How does a small protein get a grip on the edge of a β-sheet? Backbone groups there need hydrogen-bond partners, greasy side chains need cover, and the charges scattered around them have to be accommodated too. That is the problem posed by our target, a NinX family phage protein from Ralstonia solanacearum.

Here is the target: RLPDHYWERRVKVAELQGALLDYWVVRAQGDEPAYIWQNGARCASRNGIPVRYSSDWAQGGPLIESGLITLLYLPIDERGKLGTWEASFSDETGFEATNPLVAAMRAYVASAFGPEVPDETPAFSASAKRGIGKR

And here is our starting minibinder, 85 residues long: MDEDEYIYEYEPRRIGPGVTVLSATVREEGDISHVYMDVRFRDRTFHALVLTFRRLERDDPLLEEQIFRLARRVVRRIRRRLRRR

A model of the two together, with the target as the first chain:
């Protein structure tokens, strides 16, 4: 019989965003991530350096290339209104987002770990929200 | 800034039931190929953009095969979108 906590909490890669997404991007690169505080918010880090792969093209773009990720923009109608981006690493699987870099980083993570990963959401409290950014 | 742009247009080609590739335009910009495709799916036309790091050389004898491989990805995306309705 398995213990009640045998089943770790998992999150869908298709729903990753922000620091949690960047955390898994570090792990997909084969490195060990951590969370740090920067400007009053949680930020993923790689070797102690803050990273923003899913919001900074200079950081995420090279991973699109190395991950052989294809980006596709497909309008919801024939005039391109309300279109979304899809990123994929294979002909079978794609990850959608309104932001193409977010879509690409989700695809990058899924290429390494599949559609779900353990929930590594950083601990969050009211004290953590106050941060040091107030002047 | 050497950017290559060329229109790779076919006669409209049917690639499946109710699916026709109307045109494709390739623009090379640095390490990224921009492929603009017009795809007819049943009675609707979709204007898709594909970005890929695989360089699509104008003189590649397999260019047509590469373009239609991308077109199949576009069609899969269209079908997935419409299935949710």
């Amino acid at each position: 019989r398995l213990p009640d906590h045998y089943w770790e909490r998992r999150v869908k890669v298709a729903e990753l965003q922000g620091a949690l997404l960047d955390y898994w991007v570090v792990r997909a690169q084969g490195d060990e991530p951590a969370y740090i505080w920067q400007n009053g918010a949680r930020c993923a880090s790689r070797n102690g350096i803050p990273v923003r792969y899913s919001s900074d093209w200079a950081q995420g773009g090279p991973l699109i290339e190395s991950g052989l990720i294809t980006l596709l923009y497909l309008p919801i109608d024939e005039r391109g209104k309300l279109g979304t981006w899809e990123a994929s690493f294979s002909d079978e699987t794609g990850f959608e987002a309104t932001n193409p870099l977010v879509a690409a980083m989700r695809a990058y993570v899924a290429s390494a770990f599949g559609p779900e990963v353990p929930d590594e959401t950083p601990a969050f409290s009211a004290s953590a929200k106050r941060g040091i950014g107030k002047r | 800034m050497d950017e290559d742009e060329y229109i790779y247009e076919y006669e409209p080609r049917r690639i499946g039931p109710g699916v026709t590739v109307l045109s494709a335009t390739v623009r090379e910009e640095g390490d990224i190929s921009h492929v603009y495709m017009d795809v007819r799916f049943r009675d609707r036309t979709f204007h898709a953009l594909v970005l890929t790091f695989r360089r699509l050389e104008r003189d590649d004898p397999l260019l047509e095969e590469q373009i239609f491989r991308l077109a199949r990805r576009v069609v899969r995306r269209i079908r997935r979108r419409l299935r949710r309705r």

Every structure and binding effect here is computed rather than measured, and could be mistaken.

In the starting model, a binder strand pairs with the target's Leu71 and Tyr73, while a binder helix lies across the neighboring sheet. A script chooses replacements, and each round is compared with the best design so far, which we call the reference.

Relative to the starting reference, p.Leu49Ala is predicted to bind worse. Binder Leu49 hydrogen-bonds, backbone to backbone, with target Tyr73, and the variant has no reliable placement. Alanine keeps those backbone groups but favors strands less, so the pairing may lose support.

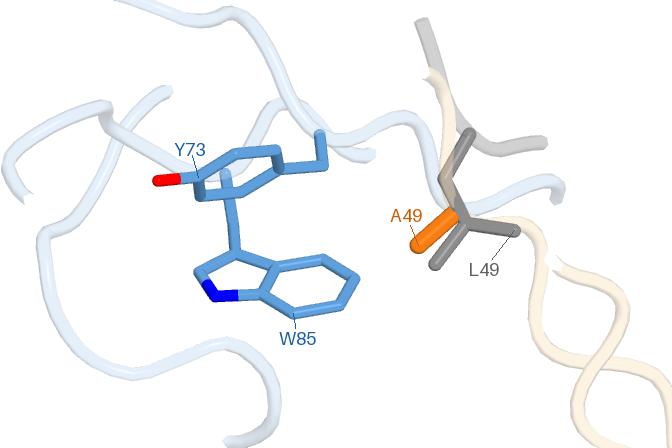
Here is p.Leu49Ala by target Tyr73 and Trp85, with the old side chain gray, the new one orange and target residues blue. Only one of the repeated predictions is pictured each time, with dashes for its possible hydrogen bonds; a bond that most other predictions lack is treated as absent in the text.

Now, when it comes to p.Thr52Ser + p.Phe53Arg, predicted binding gets worse. Binder Thr52 only grazes target Thr70, but Phe53, in the following loop, rests on the target helix at Ile64 and Glu65. The new complex is uncertain. Losing that aromatic cover is a plausible cause, though we cannot separate the replacements.

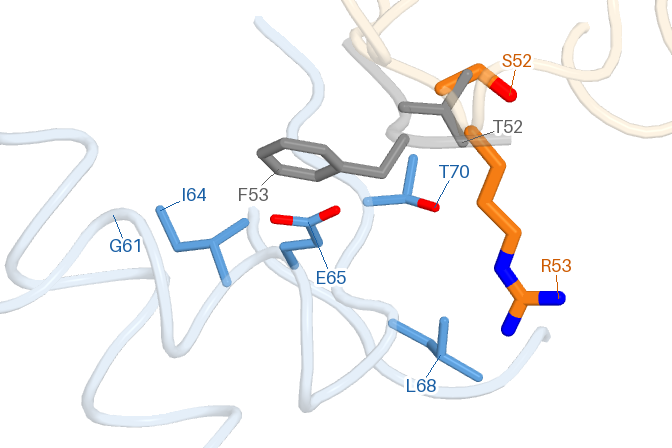
We see p.Thr52Ser + p.Phe53Arg, laid onto the earlier pose, near target Ile64, Glu65 and Thr70.

For p.Arg73Glu, the computed effect on binding is unfavorable. From the binder helix, Arg73 hydrogen-bonds to target Thr70, whereas the variant finds no convincing pose. Glutamate is shorter, cannot donate that bond, and may be repelled by the target's nearby Asp91.

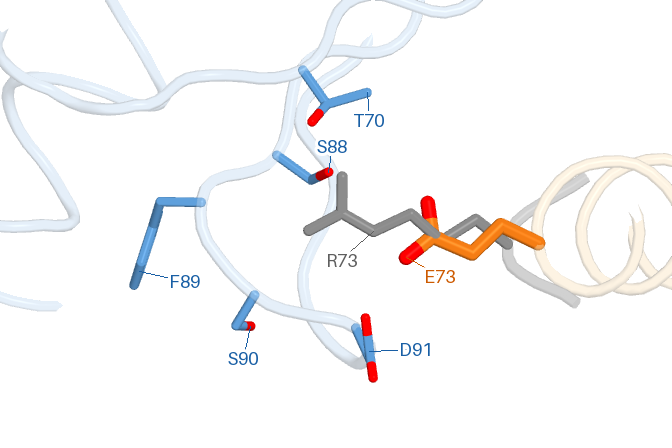
This is p.Arg73Glu beside target Thr70, Ser88 and Asp91.

Once we make p.Ala48Phe + p.Val50Ser + p.Leu51His, the binder is expected to hold the target more loosely. All sit in the pairing strand. Ala48 and Val50 scarcely touch the target, but Leu51 bonds to its Leu71 backbone and packs against Leu71 and Trp85. No dependable pose emerges, perhaps because polar side chains suit this greasy stretch poorly.

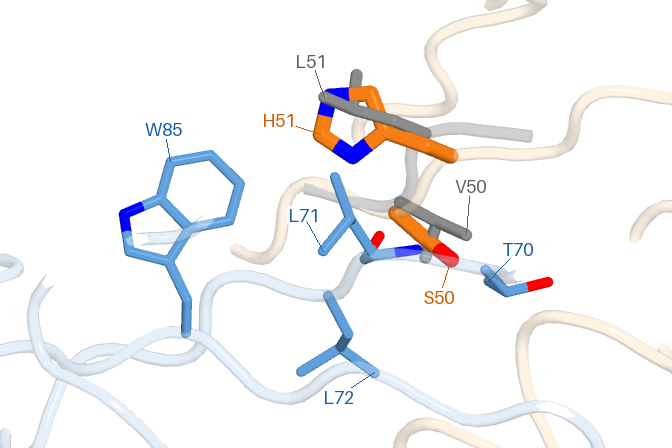
Overlaid on the earlier pose are p.Val50Ser + p.Leu51His, with target Leu71, Leu72 and Trp85.

Following p.Arg44Glu + p.Ala48Met + p.Ile78Phe, the target is predicted to be bound less well. The binder's strand residues Arg44 and Ala48 make glancing contacts, while Ile78, on its helix, packs against target Leu74. The larger side chains might crowd that area, but with the docking unresolved, this is a guess.

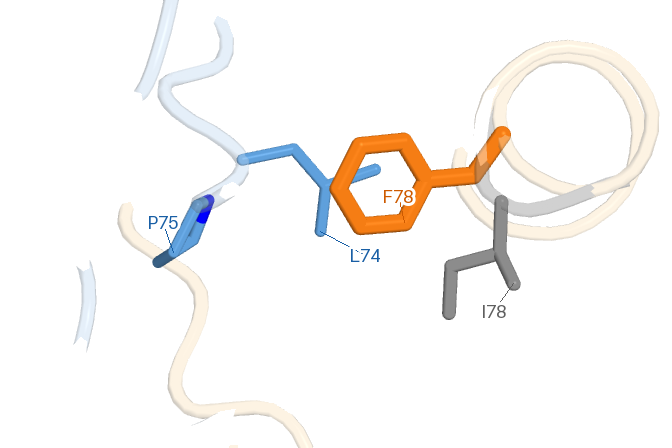
Here p.Ile78Phe is superimposed on the earlier pose beside target Leu74 and Pro75.

Relative to the reference, still our starting design, p.Leu51Ile is predicted to bind better. Isoleucine keeps the backbone bond to target Leu71 and the packing on Trp85, though it no longer packs on Leu71. Elsewhere, binder Arg81 gains a hydrogen bond to the target's Pro75 backbone. A β-branched side chain favors strands and may steady this one. We carry it forward.

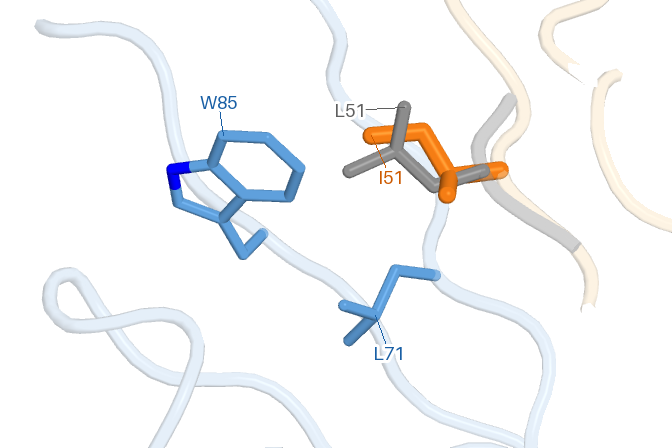
This view shows p.Leu51Ile with target Leu71 and Trp85.

With p.Glu3Ser + p.Thr52Ile, predicted binding gets better. Binder position 3, in a loop, has no lasting target contact either way. At 52, a light touch on target Thr70 becomes real packing, and binder Arg73 now packs there too. The added hydrocarbon is the likelier explanation, although it is not tested alone. Both replacements join the reference.

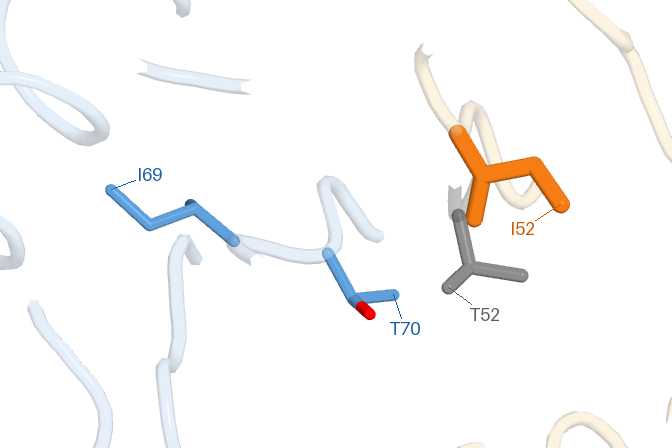
We see p.Thr52Ile next to target Ile69 and Thr70.

The computed effect of p.Leu70Asn is strongly unfavorable. Binder Leu70, on the helix, merely brushes target Thr70, yet the variant cannot be placed with confidence. So slight a contact hardly explains this. Perhaps leucine supports the binder's own fold, which polar, helix-averse asparagine would unsettle.

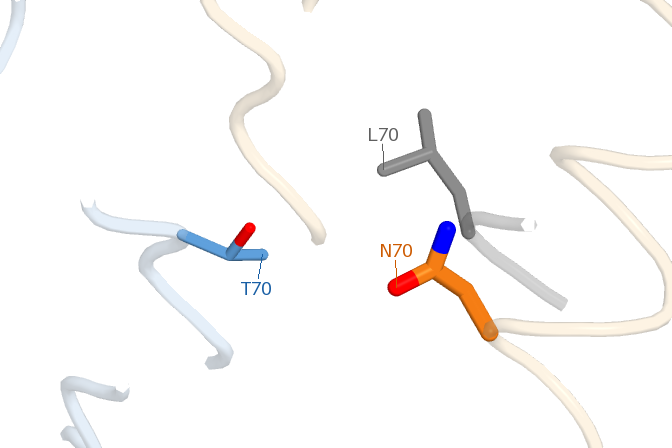
Here is p.Leu70Asn near target Thr70.

Once p.Val50Gly is in place, the modelled binder holds on more loosely. Valine and glycine both just skim the target strand, but other contacts shift. Binder Phe53 gains packing on target Leu71, and Arg81 gains salt bridges to Asp77 and Glu96. Meanwhile, binder Arg73 and Arg77 stop packing on Thr70 and Leu72, respectively, and Arg44 loses its bridge to Glu78. Glycine's flexibility may let the interface slip.

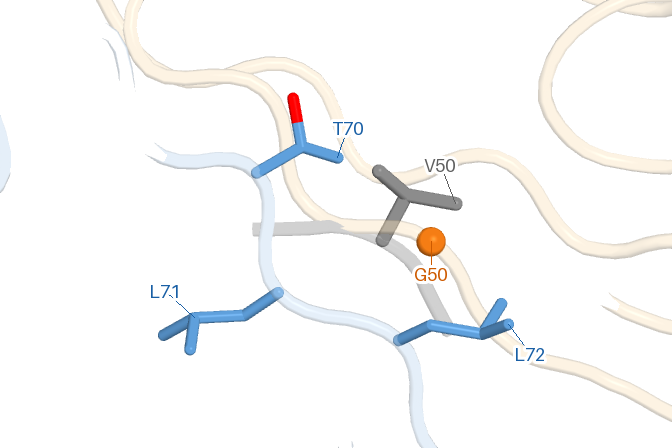
This is p.Val50Gly opposite target Thr70, Leu71 and Leu72.

Following p.Leu49Phe + p.Val74Ala + p.Arg76Glu, the target is expected to be bound far worse. In the reference, binder Leu49 pairs with target Tyr73, while on the helix Val74 packs on Leu72 and Arg76 bonds to the backbone of Asp91. No trustworthy pose remains. Extra bulk on the strand, lost packing and an acid facing an acidic loop could each contribute.

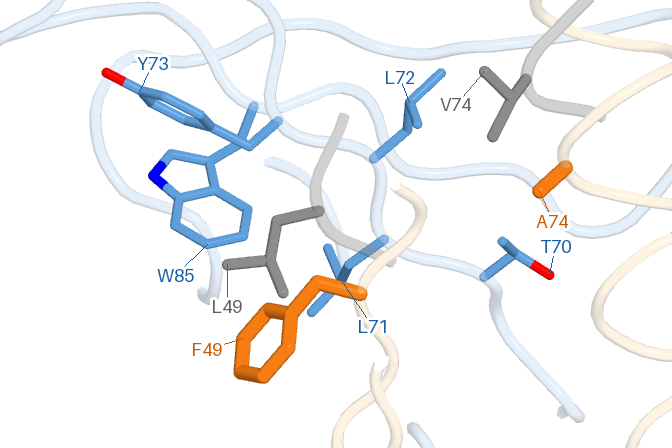
We see p.Leu49Phe + p.Val74Ala by target Leu72, Tyr73 and Trp85.

Relative to the reference, p.Arg81Glu is predicted to bind far better. Arg81, late in the binder helix, packs on target Leu74 and bonds to the backbones of Leu74 and Pro75. Glutamate gives these up and sits near the like charge of target Glu96, while binder Arg44 loses its bridge to Glu78. These contacts do not explain the gain. Possibly an acid eases repulsion within this arginine-rich helix. This variant becomes the reference.

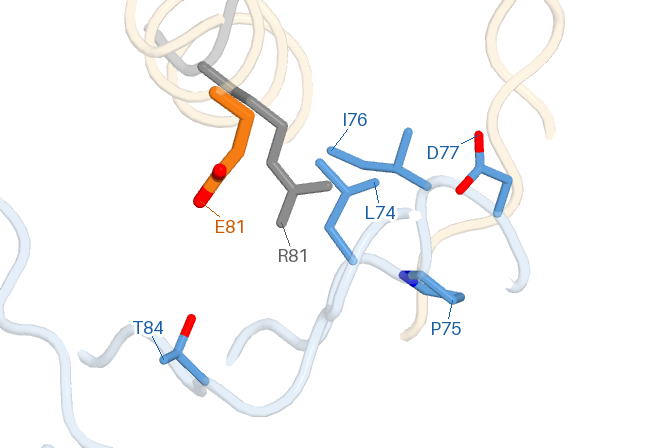
Here p.Arg81Glu appears with target Leu74, Pro75 and Asp77.

When it comes to p.Ile52Thr + p.Arg73Ala, predicted binding gets much worse. Threonine still packs on target Thr70 and even adds a hydrogen bond. Binder Arg73, however, packs on Thr70, bonds to Thr70 and Ser88, and forms a salt bridge with Asp91, whereas alanine only grazes Leu72. Binder Arg77 also stops packing on Glu86. Losing the long cation seems the larger cost, though both replacements may matter.

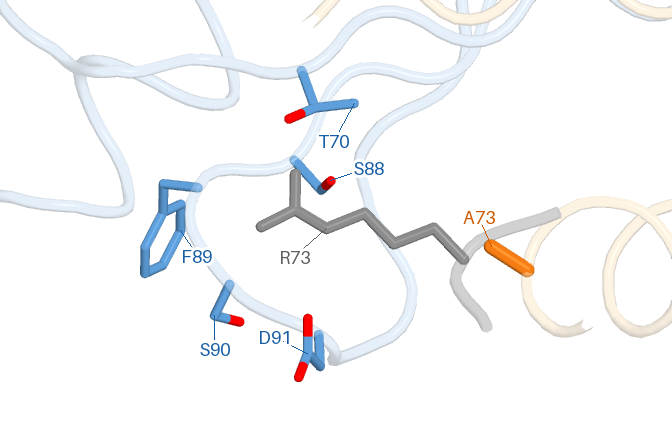
This is p.Arg73Ala facing target Thr70, Ser88 and Asp91.

For p.Arg76Leu + p.Arg77Phe + p.Arg85Pro, the computed effect is heavily unfavorable. The binder's terminal Arg85 hardly meets the target, and Arg76 bonds to the target's Asp91 backbone. Binder Arg77 does more, lying across Leu72 and Leu74, bonding to Thr84 and pairing with Glu96. The variant's position is unclear. Hydrophobic side chains cannot supply those polar interactions, which may account for the decline.

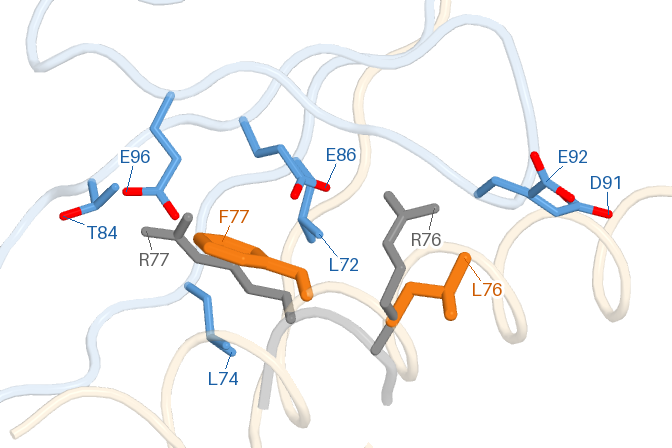
We see p.Arg76Leu + p.Arg77Phe near target Leu72, Thr84, Asp91 and Glu96.

Once we introduce p.Asp31Arg + p.His47Pro + p.Arg73Lys, the binder is predicted to bind more tightly. Binder loop residue 31 goes from no stable contact to a salt bridge with target Glu65. Strand position 47 remains peripheral. Lys73 keeps the packing on target Thr70 and the bond to Ser88, exchanging the Thr70 bond and Asp91 bridge for a bond to Ser90's backbone. Binder Phe46 stops packing on Leu74. The new charge pair may help, but the credit belongs to the set, which we carry forward.

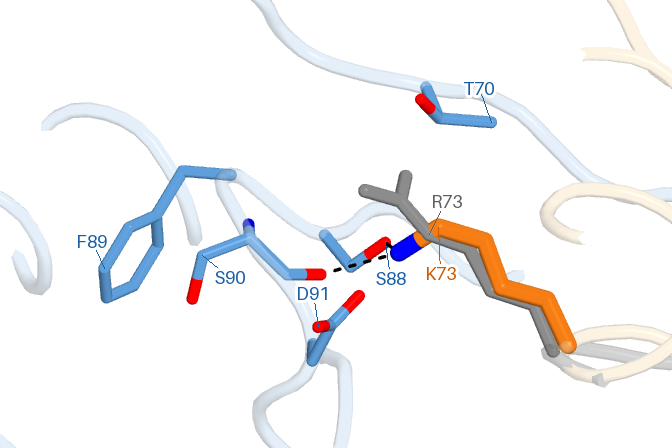
Here is p.Arg73Lys among target Thr70, Ser88, Ser90 and Asp91.

Following p.Ala48Trp + p.Leu49His, the target is expected to be bound far more weakly. Binder Ala48 lies lightly along target Leu72 to Leu74, and Leu49 pairs with Tyr73. The variant has no well-defined pose. Bulky rings here may obstruct the close approach that strands need.

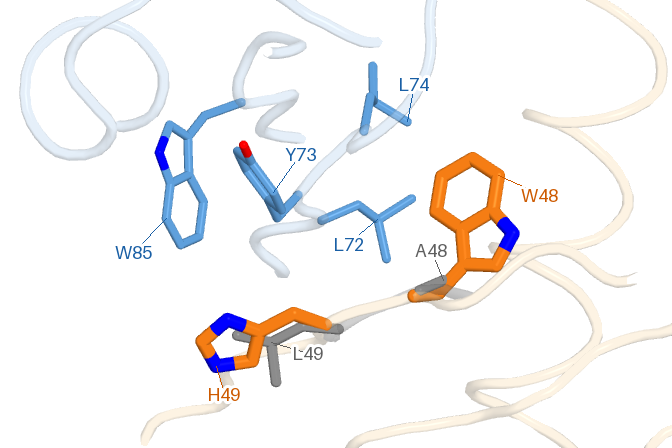
This view shows p.Ala48Trp + p.Leu49His along target Leu72, Tyr73 and Leu74.

Relative to the reference, p.Ala48Arg + p.Arg69Leu + p.Arg77His is predicted to bind far worse. Binder Ala48 and the helical Arg69 have only marginal contacts, while Arg77 covers target Leu72 and Leu74, bonds to Thr84 and now pairs with Glu86. Where the variant sits is uncertain. Histidine, shorter and mostly neutral, seems a poor substitute, though enlarging position 48 could also hurt.

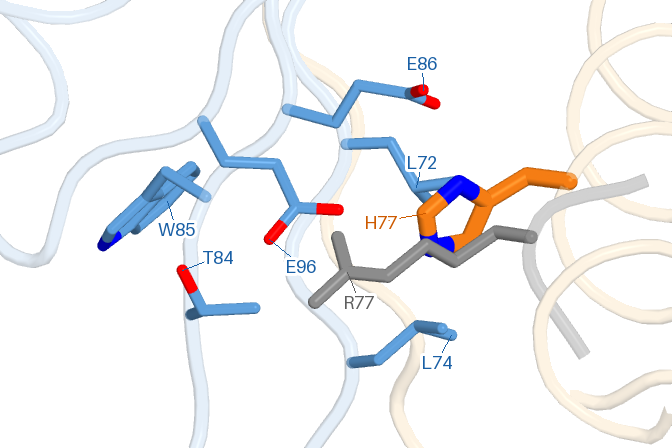
We see p.Arg77His near target Leu72, Leu74, Thr84 and Glu86.

Our best design therefore carries p.Glu3Ser + p.Asp31Arg + p.His47Pro + p.Leu51Ile + p.Thr52Ile + p.Arg73Lys + p.Arg81Glu. It is predicted to bind far better than the start, with a confidently modelled interface.

Its sequence is: MDSDEYIYEYEPRRIGPGVTVLSATVREEGRISHVYMDVRFRDRTFPALVIIFRRLERDDPLLEEQIFRLARKVVRRIRRELRRR

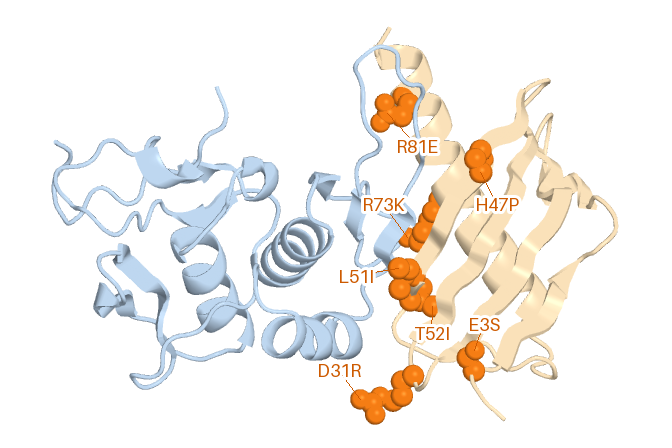
In the whole final complex, the target is pale blue, the binder pale orange, and side chains differing from the start are orange spheres.

So what does this target want? The predictions favor a firm binder strand, with Leu49 and Ile51 pairing with target Tyr73 and Leu71. They favor hydrophobic cover from binder Ile51 on Trp85, Ile52 on Thr70, Phe53 on Ile64 and Ile78 on Leu74. Long cations suit the polar surroundings: binder Lys73 reaches Ser88, Arg77 and Arg80 meet Glu86, and Arg31 meets Glu65. At binder position 81, though, glutamate is preferred, and in the final model it pairs with the target's Lys81.

The same predictions argue against alanine at binder position 49, glycine at 50, asparagine at 70 and an acid at 73. More tentatively, since these replacements only come in combinations, they favor keeping position 48 small and leaving Phe53 and Arg77 in place.